Binding preferences of an Acinetobacter integrase arm-type domain

The target was an integrase arm-type DNA-binding domain-containing protein from Acinetobacter.

Target sequence: MAKLIVNLTDTKLRAEISAQKKAPDKVKKLSDGNGLYLYIDKKCGTYWRFDYVRPISKKRATLSIGVYPEITLAMARKYRDEYREMLADNRDPSVEKKLEEDQAKNALANTFEQVAREFMKTESVMPSTAQ

Starting nanobody, numbered sequentially along the chain: QVQLQESGGGLVQAGGSLRLSCAASGRSIIGFIVGWFRQAPGKEREFVAAVSGLTGITYYADSVKGRFTISRDNAKNTVFLQMNSLKPEDTAVYYCAGKRYSGSGRSRTSYTYWGKGTQVTVSS

Predicted starting complex, target first:
């Protein structure tokens, strides 16, 4: 049986957030379909998240997109759609983000390594590494 | 498929500023690294700057660090290059380019989508 996708609206989001503020006894997850949902915690924090299946390991994963309303519904949908395109290309969005971050760190680490190697020829000083 | 359209090129005096825009259509830039390359007459196309739509991480050629700023607006599907303190050697055709997914933002050969270019001329 095919599941009908029920799209969120800004009106529904505001109504559910307001309801959570009045009765914050448990968390809420508001689905927009295809893995996208707004998570509303007991402190009424509002976070866009994307649930998916990793393309190689087949394990489930969750990606944080950002905070509502800074990230609008329209923008959250754009992130989901691009993540789904990545998955269709057999690429894991979490891995892609990690690779970019590691490449940025590797460029910085190579610079520190060059400076440290030159300094080690004369004296030993441990440079601070960003984490 | 993504299409890239540059704008904002022109003639400017040395020491001046220009802001280039690269408007993308067909696809969101969120999954792309978008970069600027430039080519002066008789020279190879060279990397200038890039920004990841996914992470916001920026990359700059050494020759433009401190003078040029790349930025993105994912909602407008547009990448900007603010070029300050322009020099005559910055004179070139500037190309917007895009690549999907991670990898080096600096390597010209990894970019598969290209705009038609916009001329920047810096006079003495």
């Amino acid at each position: 049986m095919a599941k009908l996708i029920v799209n969120l609206t800004d009106t529904k989001l505001r109504a559910e957030i307001s309801a959570q503020k009045k009765a914050p006894d448990k968390v809420k997850k508001l689905s927009d379909g295809n893995g996208l949902y707004l998570y509303i915690d007991k402190k009424c924090g509002t976070y866009w998240r994307f649930d998916y299946v990793r393309p190689i390991s087949k394990k489930r994963a969750t990606l944080s997109i950002g905070v509502y309303p800074e990230i609008t519904l329209a923008m959250a949908r754009k992130y989901r759609d691009e993540y789904r395109e990545m998955l269709a290309d057999n690429r894991d969005p979490s891995v892609e983000k990690k690779l970019e971050e590691d490449q940025a760190k590797n460029a910085l680490a190579n610079t520190f390594e060059q400076v440290a190697r030159e300094f080690m020829k004369t004296e030993s000083v441990m440079p601070s590494t960003a984490q | 498929q993504v299409q890239l359209q540059e704008s904002g090129g022109g003639l400017v005096q040395a020491g001046g500023s220009l802001r280039l825009s690269c408007a993308a259509s067909g696809r969101s830039i969120i999954g792309f690294i978008v970069g600027w390359f430039r080519q002066a007459p008789g020279k190879e196309r060279e990397f200038v700057a890039a920004v990841s739509g996914l992470t916001g991480i920026t990359y700059y050629a050494d020759s433009v660090k401190g003078r040029f700023t790349i930025s993105r607006d994912n909602a407008k599907n547009t990448v900007f290059l603010q070029m300050n303190s322009l020099k005559p050697e910055d004179t070139a055709v500037y190309y917007c380019a895009g690549k999907r997914y991670s990898g080096s933002g600096r390597s010209r050969t990894s970019y598969t989508y290209w705009g038609k270019g916009t001329q920047v001329t810096v006079s003495s």

All structures described here, and every gain, loss or tie in binding, were computed rather than measured.

1. The predicted affinity of the L54S candidate, set against the starting design as reference, came out far behind. In the binder's CDR2, L54 had nestled against target Y83, M86, E96 and K97, whereas the serine variant could not be placed reliably. A small polar side chain probably could not replace leucine's nonpolar bulk.

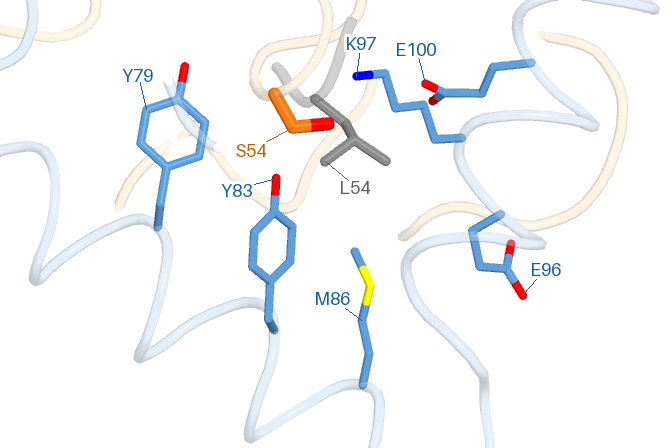
L54S, with the old side chain in gray, the new in orange and target residues, including Y83, M86, E96 and K97, in blue. In every panel, a dashed line is a polar contact in that particular model; the description keeps to bonds found in a majority of the models.

2. The computed outcome of G31H/Y101M/S104T was a large loss of binding. Binder Y101 in CDR3 had rested against target M86, R91 and E96, while G31 and S104 only grazed target E82 and Q103, respectively. No dependable complex emerged, and the mutations could not be judged separately.

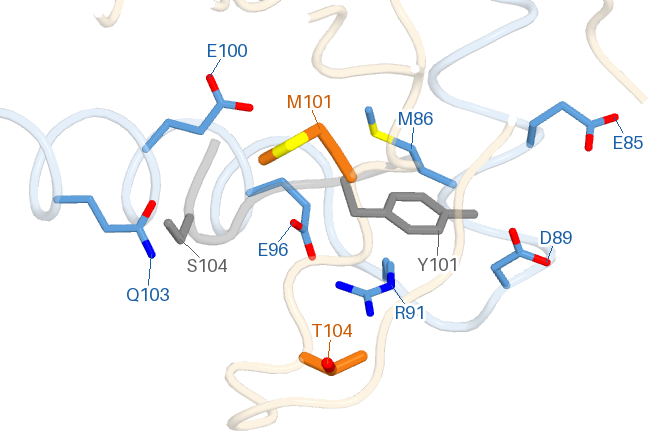
Y101M and S104T, laid onto the earlier pose, near target M86, R91, E96 and Q103.

3. I30K/G103N made predicted binding much weaker. Binder I30 in CDR1 had lain against target K78, Y79 and E82, while G103 hardly met target Q103. Placing lysine beside target K78 may have been unfavorable, but the candidate's placement was uncertain and G103N could also have contributed.

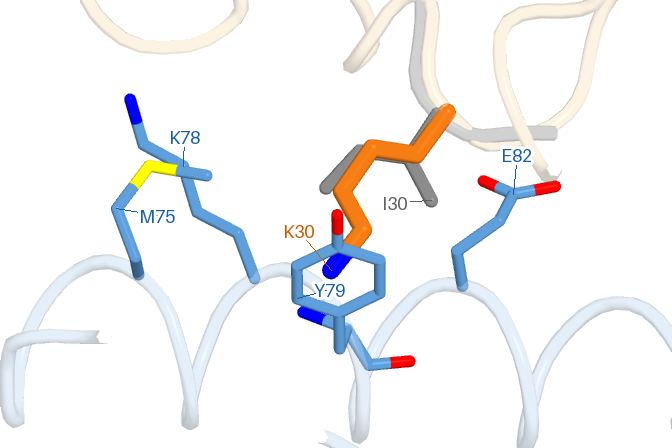
I30K, laid onto the earlier pose, near target K78, Y79 and E82.

4. L54Y/I57Y greatly weakened modelled binding. Both mutations replaced aliphatic CDR2 residues: L54 at the target's Y83 and M86 patch, and I57 along target E100, E101 and A104. The tyrosines may have been too bulky, though there was no trustworthy bound structure to confirm it.

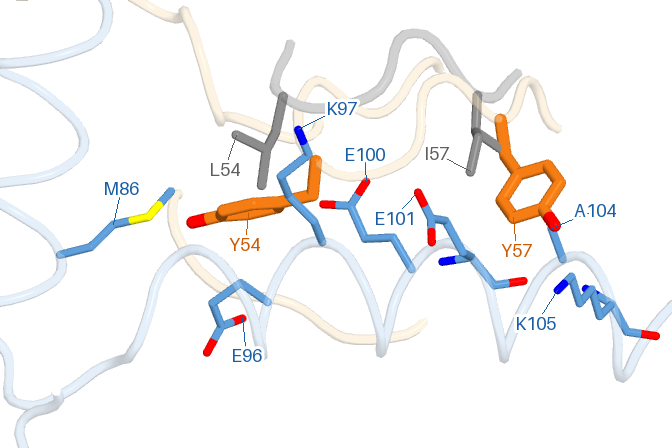
L54Y/I57Y, laid onto the earlier pose, near target M86, K97, E100 and A104.

5. With S52P, binding rose, per the model. Binder S52 in CDR2 had hydrogen-bonded to target E100, and proline pressed against that glutamate instead. Binder L54 gained packing and a backbone hydrogen bond with E100, I57 lost its packing there, and R27 formed a salt bridge with target E85. Proline may have shaped the loop to present its backbone to the carboxylate. This candidate became the reference.

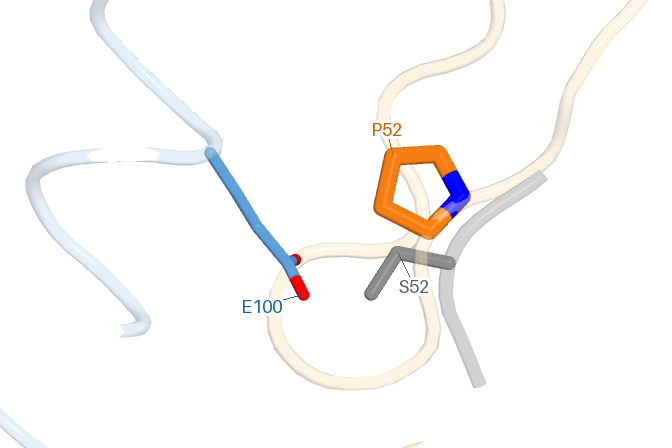
S52P beside target E100, with the old binder laid onto the new pose.

6. The predicted affinity of I33Y/Y111E came out ahead of the reference. Binder I33 in CDR1 had only brushed target E100, but tyrosine, offering a hydroxyl and a ring, hydrogen-bonded to target Q103 and leaned on F119. In CDR3, E111 met target V125, where Y111 had lacked a steady partner. The binder shifted, gaining backbone hydrogen bonds to target R91 and D89 while its R100 lost a salt bridge to D89 and approached the like-charged R91. Neither mutation could be credited alone, and both entered the reference.

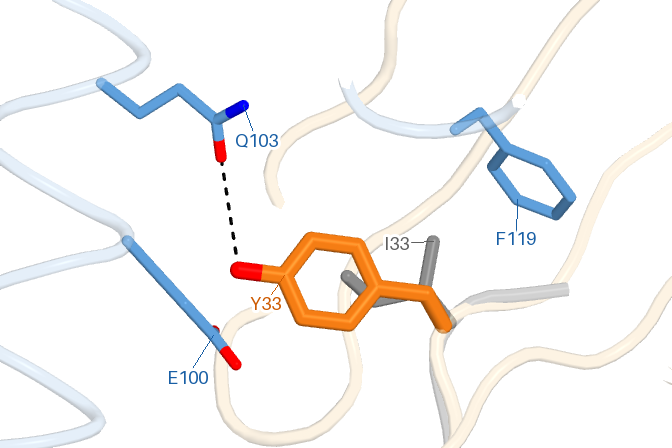
I33Y near target E100, Q103 and F119, with the old binder laid onto the new pose.

7. The computed outcome of P52S was a loss of binding. Serine regained its hydrogen bond to target E100, but the binder moved, and its G53 and L54 lost their backbone bonds to that glutamate. New contacts from binder Y33 to target E100 and V115 apparently did not compensate. The reference kept proline.

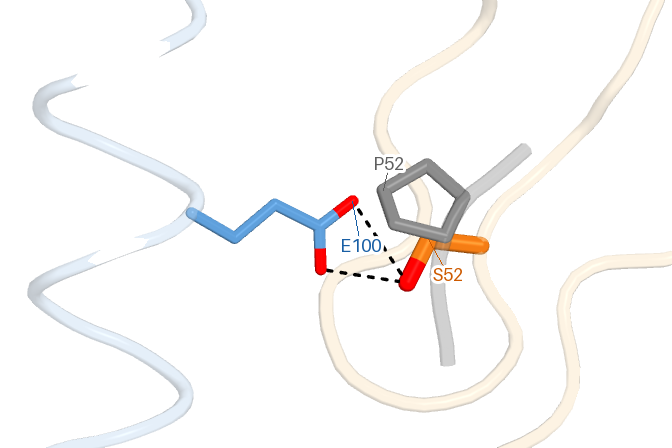
P52S beside target E100.

8. I30T/R100K/T112Q made predicted binding far weaker. The mutations shrank binder I30 beside target Y79, replaced the arginine that bridged to target E82 and E85, and altered a CDR3 threonine lying loosely near target F119. Without a credible bound arrangement, their shares of the loss remained unknown.

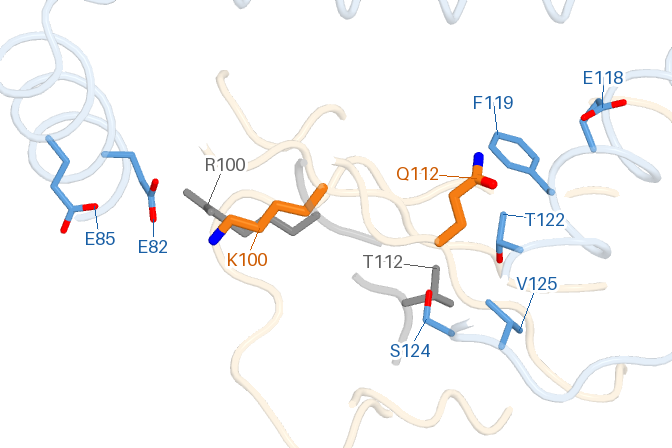
T112Q and R100K near target E82, E85, F119 and V125.

9. I30L/K99R/G103S sharply weakened modelled binding. Besides I30 at target Y79, this changed binder K99, which had touched target F119 and bonded to the backbone of E118 and K121, and binder G103, which had a backbone hydrogen bond to target D89. Although the substitutions looked conservative, the candidate could not be positioned with confidence.

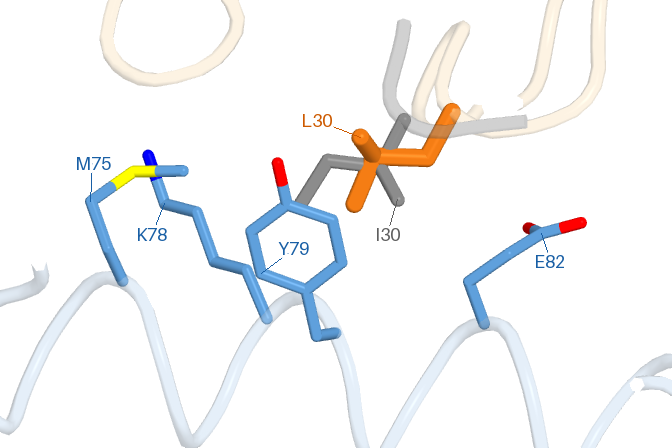
I30L near target M75, K78, Y79 and E82.

10. With I30L alone, binding dropped steeply, per the model. Leucine still met target K78, Y79 and E82, but the binder shifted, and its G53, N74 and G103 lost hydrogen bonds to target E100, Y79 and D89, respectively. Since leucine and isoleucine differ only in branching, the site appeared to select for shape as well as hydrophobicity.

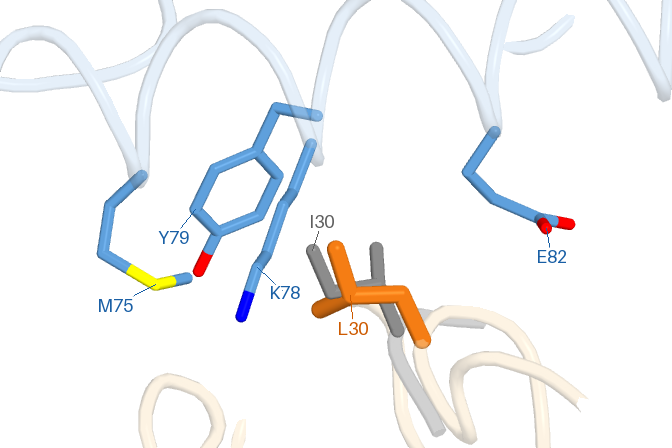
I30L beside target K78, Y79 and E82.

11. The predicted affinity of S102I came out about even with the reference. Both side chains at this CDR3 position merely skimmed target D89 and R91, which probably explained the tolerance, although binder S104 lost a hydrogen bond to target N90. The mutation was not kept.

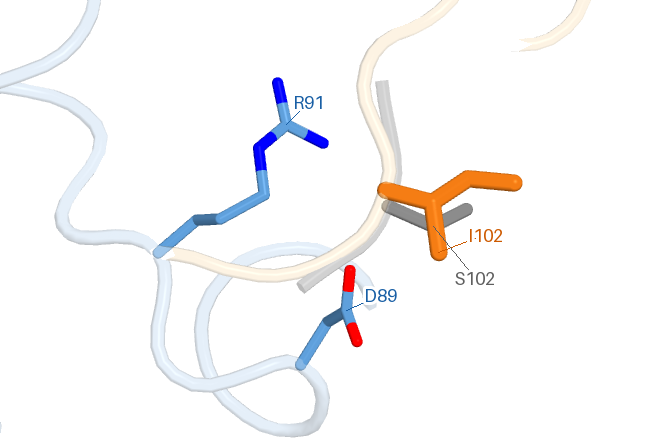
S102I near target D89 and R91.

12. The computed outcome of G31Y was a large loss of binding. Binder G31 in CDR1 had made only glancing contact with target E82 and M86, yet the tyrosine variant found no reliable fit. Glycine may have suited a cramped space or an unusual backbone conformation, neither of which its sparse contacts would reveal.

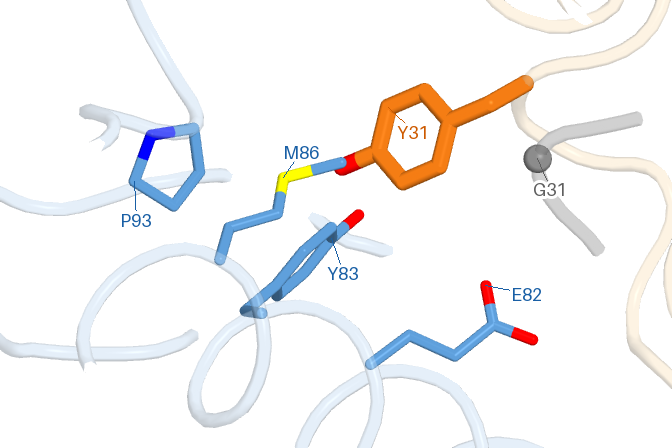
G31Y near target E82, Y83, M86 and P93.

13. R100H/S110H made predicted binding weaker. In CDR3, H100 lost arginine's salt bridges to target E82 and E85, while H110 traded serine's hydrogen bond to target T122 for contact with K121. Histidine, shorter and mostly uncharged, plausibly served the glutamates poorly, though either mutation could have caused the loss.

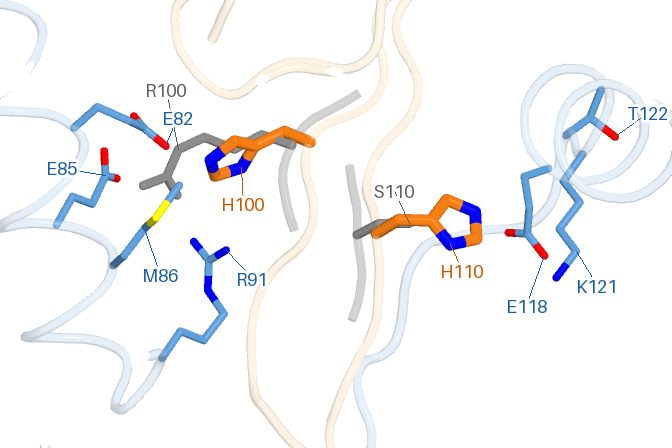
S110H and R100H near target E82, E85, K121 and T122.

14. G103T weakened modelled binding. At this CDR3 position, the backbone hydrogen bond moved from target D89 to E96, and threonine settled against target L99. The binder shifted, adding framework contacts but losing hydrogen bonds from its G53 to target E100 and its S104 to target N90. Those losses seemingly outweighed the added packing.

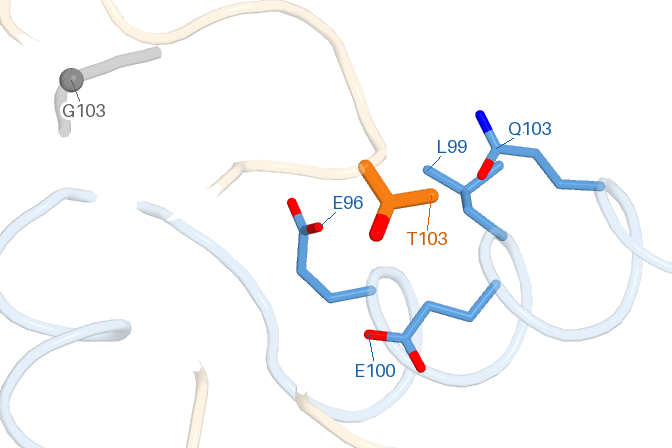
G103T near target E96 and L99, with the old binder laid onto the new pose.

15. With Y33G/P52S/S104H, binding rose, per the model. Binder G33 gave up tyrosine's bond to target Q103 and most of its contact with F119, S52 both bonded to and lay against target E100, and H104 replaced hydrogen bonds to target N90 with packing. Elsewhere, binder F37 reached target A116, and K99 formed a salt bridge with target E118. Since P52S alone had been unfavorable, the gain presumably depended on one or both of its companions. This candidate became the reference.

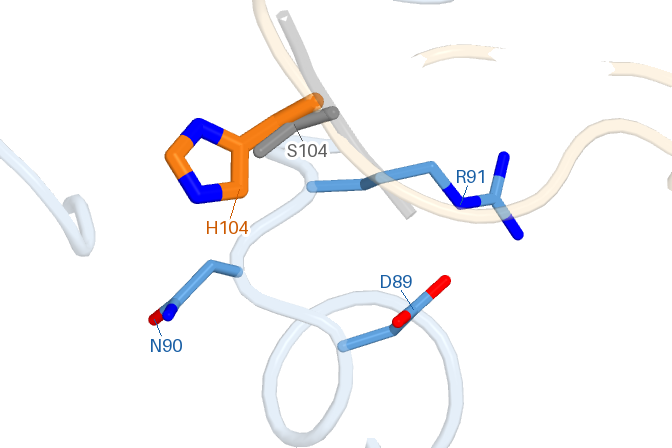
S104H near target D89, N90 and R91.

16. The predicted affinity of I30L/S102I came out far behind the reference. Binder L30 retained contact with target K78, Y79 and E82, and I102 stayed peripheral, but binder K99 and R100 lost salt bridges to target E118 and E82, respectively. The earlier single mutations pointed to I30L as the likelier cause.

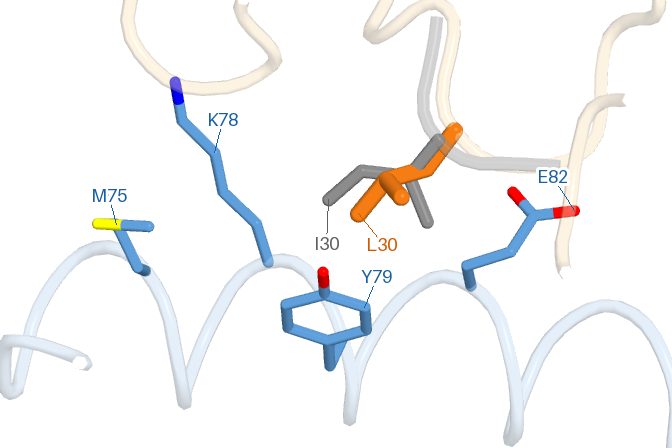
I30L among target M75, K78, Y79 and E82.

The best design overall was candidate 15, predicted to bind far better than the start and to form a confidently modelled interface. Its net mutations were I33G/S104H/Y111E, position 52 having returned to serine.

Final sequence: QVQLQESGGGLVQAGGSLRLSCAASGRSIIGFGVGWFRQAPGKEREFVAAVSGLTGITYYADSVKGRFTISRDNAKNTVFLQMNSLKPEDTAVYYCAGKRYSGHGRSRTSETYWGKGTQVTVSS

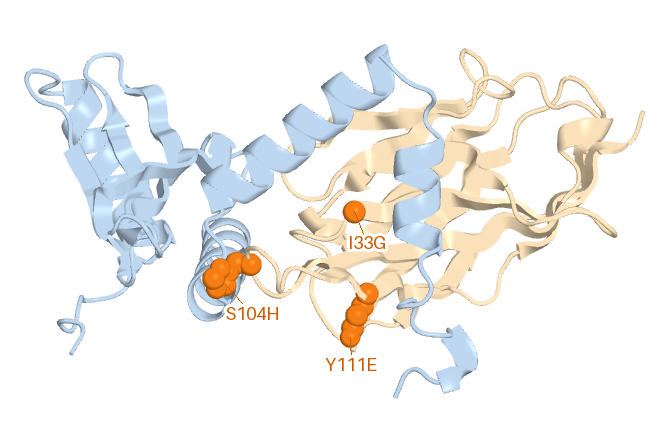
The final complex, with the target pale blue, the binder pale orange and side chains that differ from the start as orange spheres.

The predictions favored a binder with closely fitted aliphatic side chains against the target's helices: isoleucine at 30 against target K78, Y79 and E82, and leucine at 54 against target M86, E96 and K97. They also favored a CDR2 that held target E100 with backbone hydrogen bonds at 53 to 55, with proline or serine at 52 depending on context.

In the best model, basic residues met the target's acids: binder R27 and R100 paired with E82 and E85, K99 with E118, and R108 with E96. The framework aromatics F37, F47 and W114 covered the target's nonpolar V115, A116, F119 and M120. None of these binder residues was tested alone, and G33, H104 and E111 were favored only in combinations.

The predictions argued against shrinking binder L54 to serine, exchanging I30 even for leucine, or putting tyrosine at G31 or threonine at G103. Position 102, at the edge of the interface, accepted either serine or isoleucine.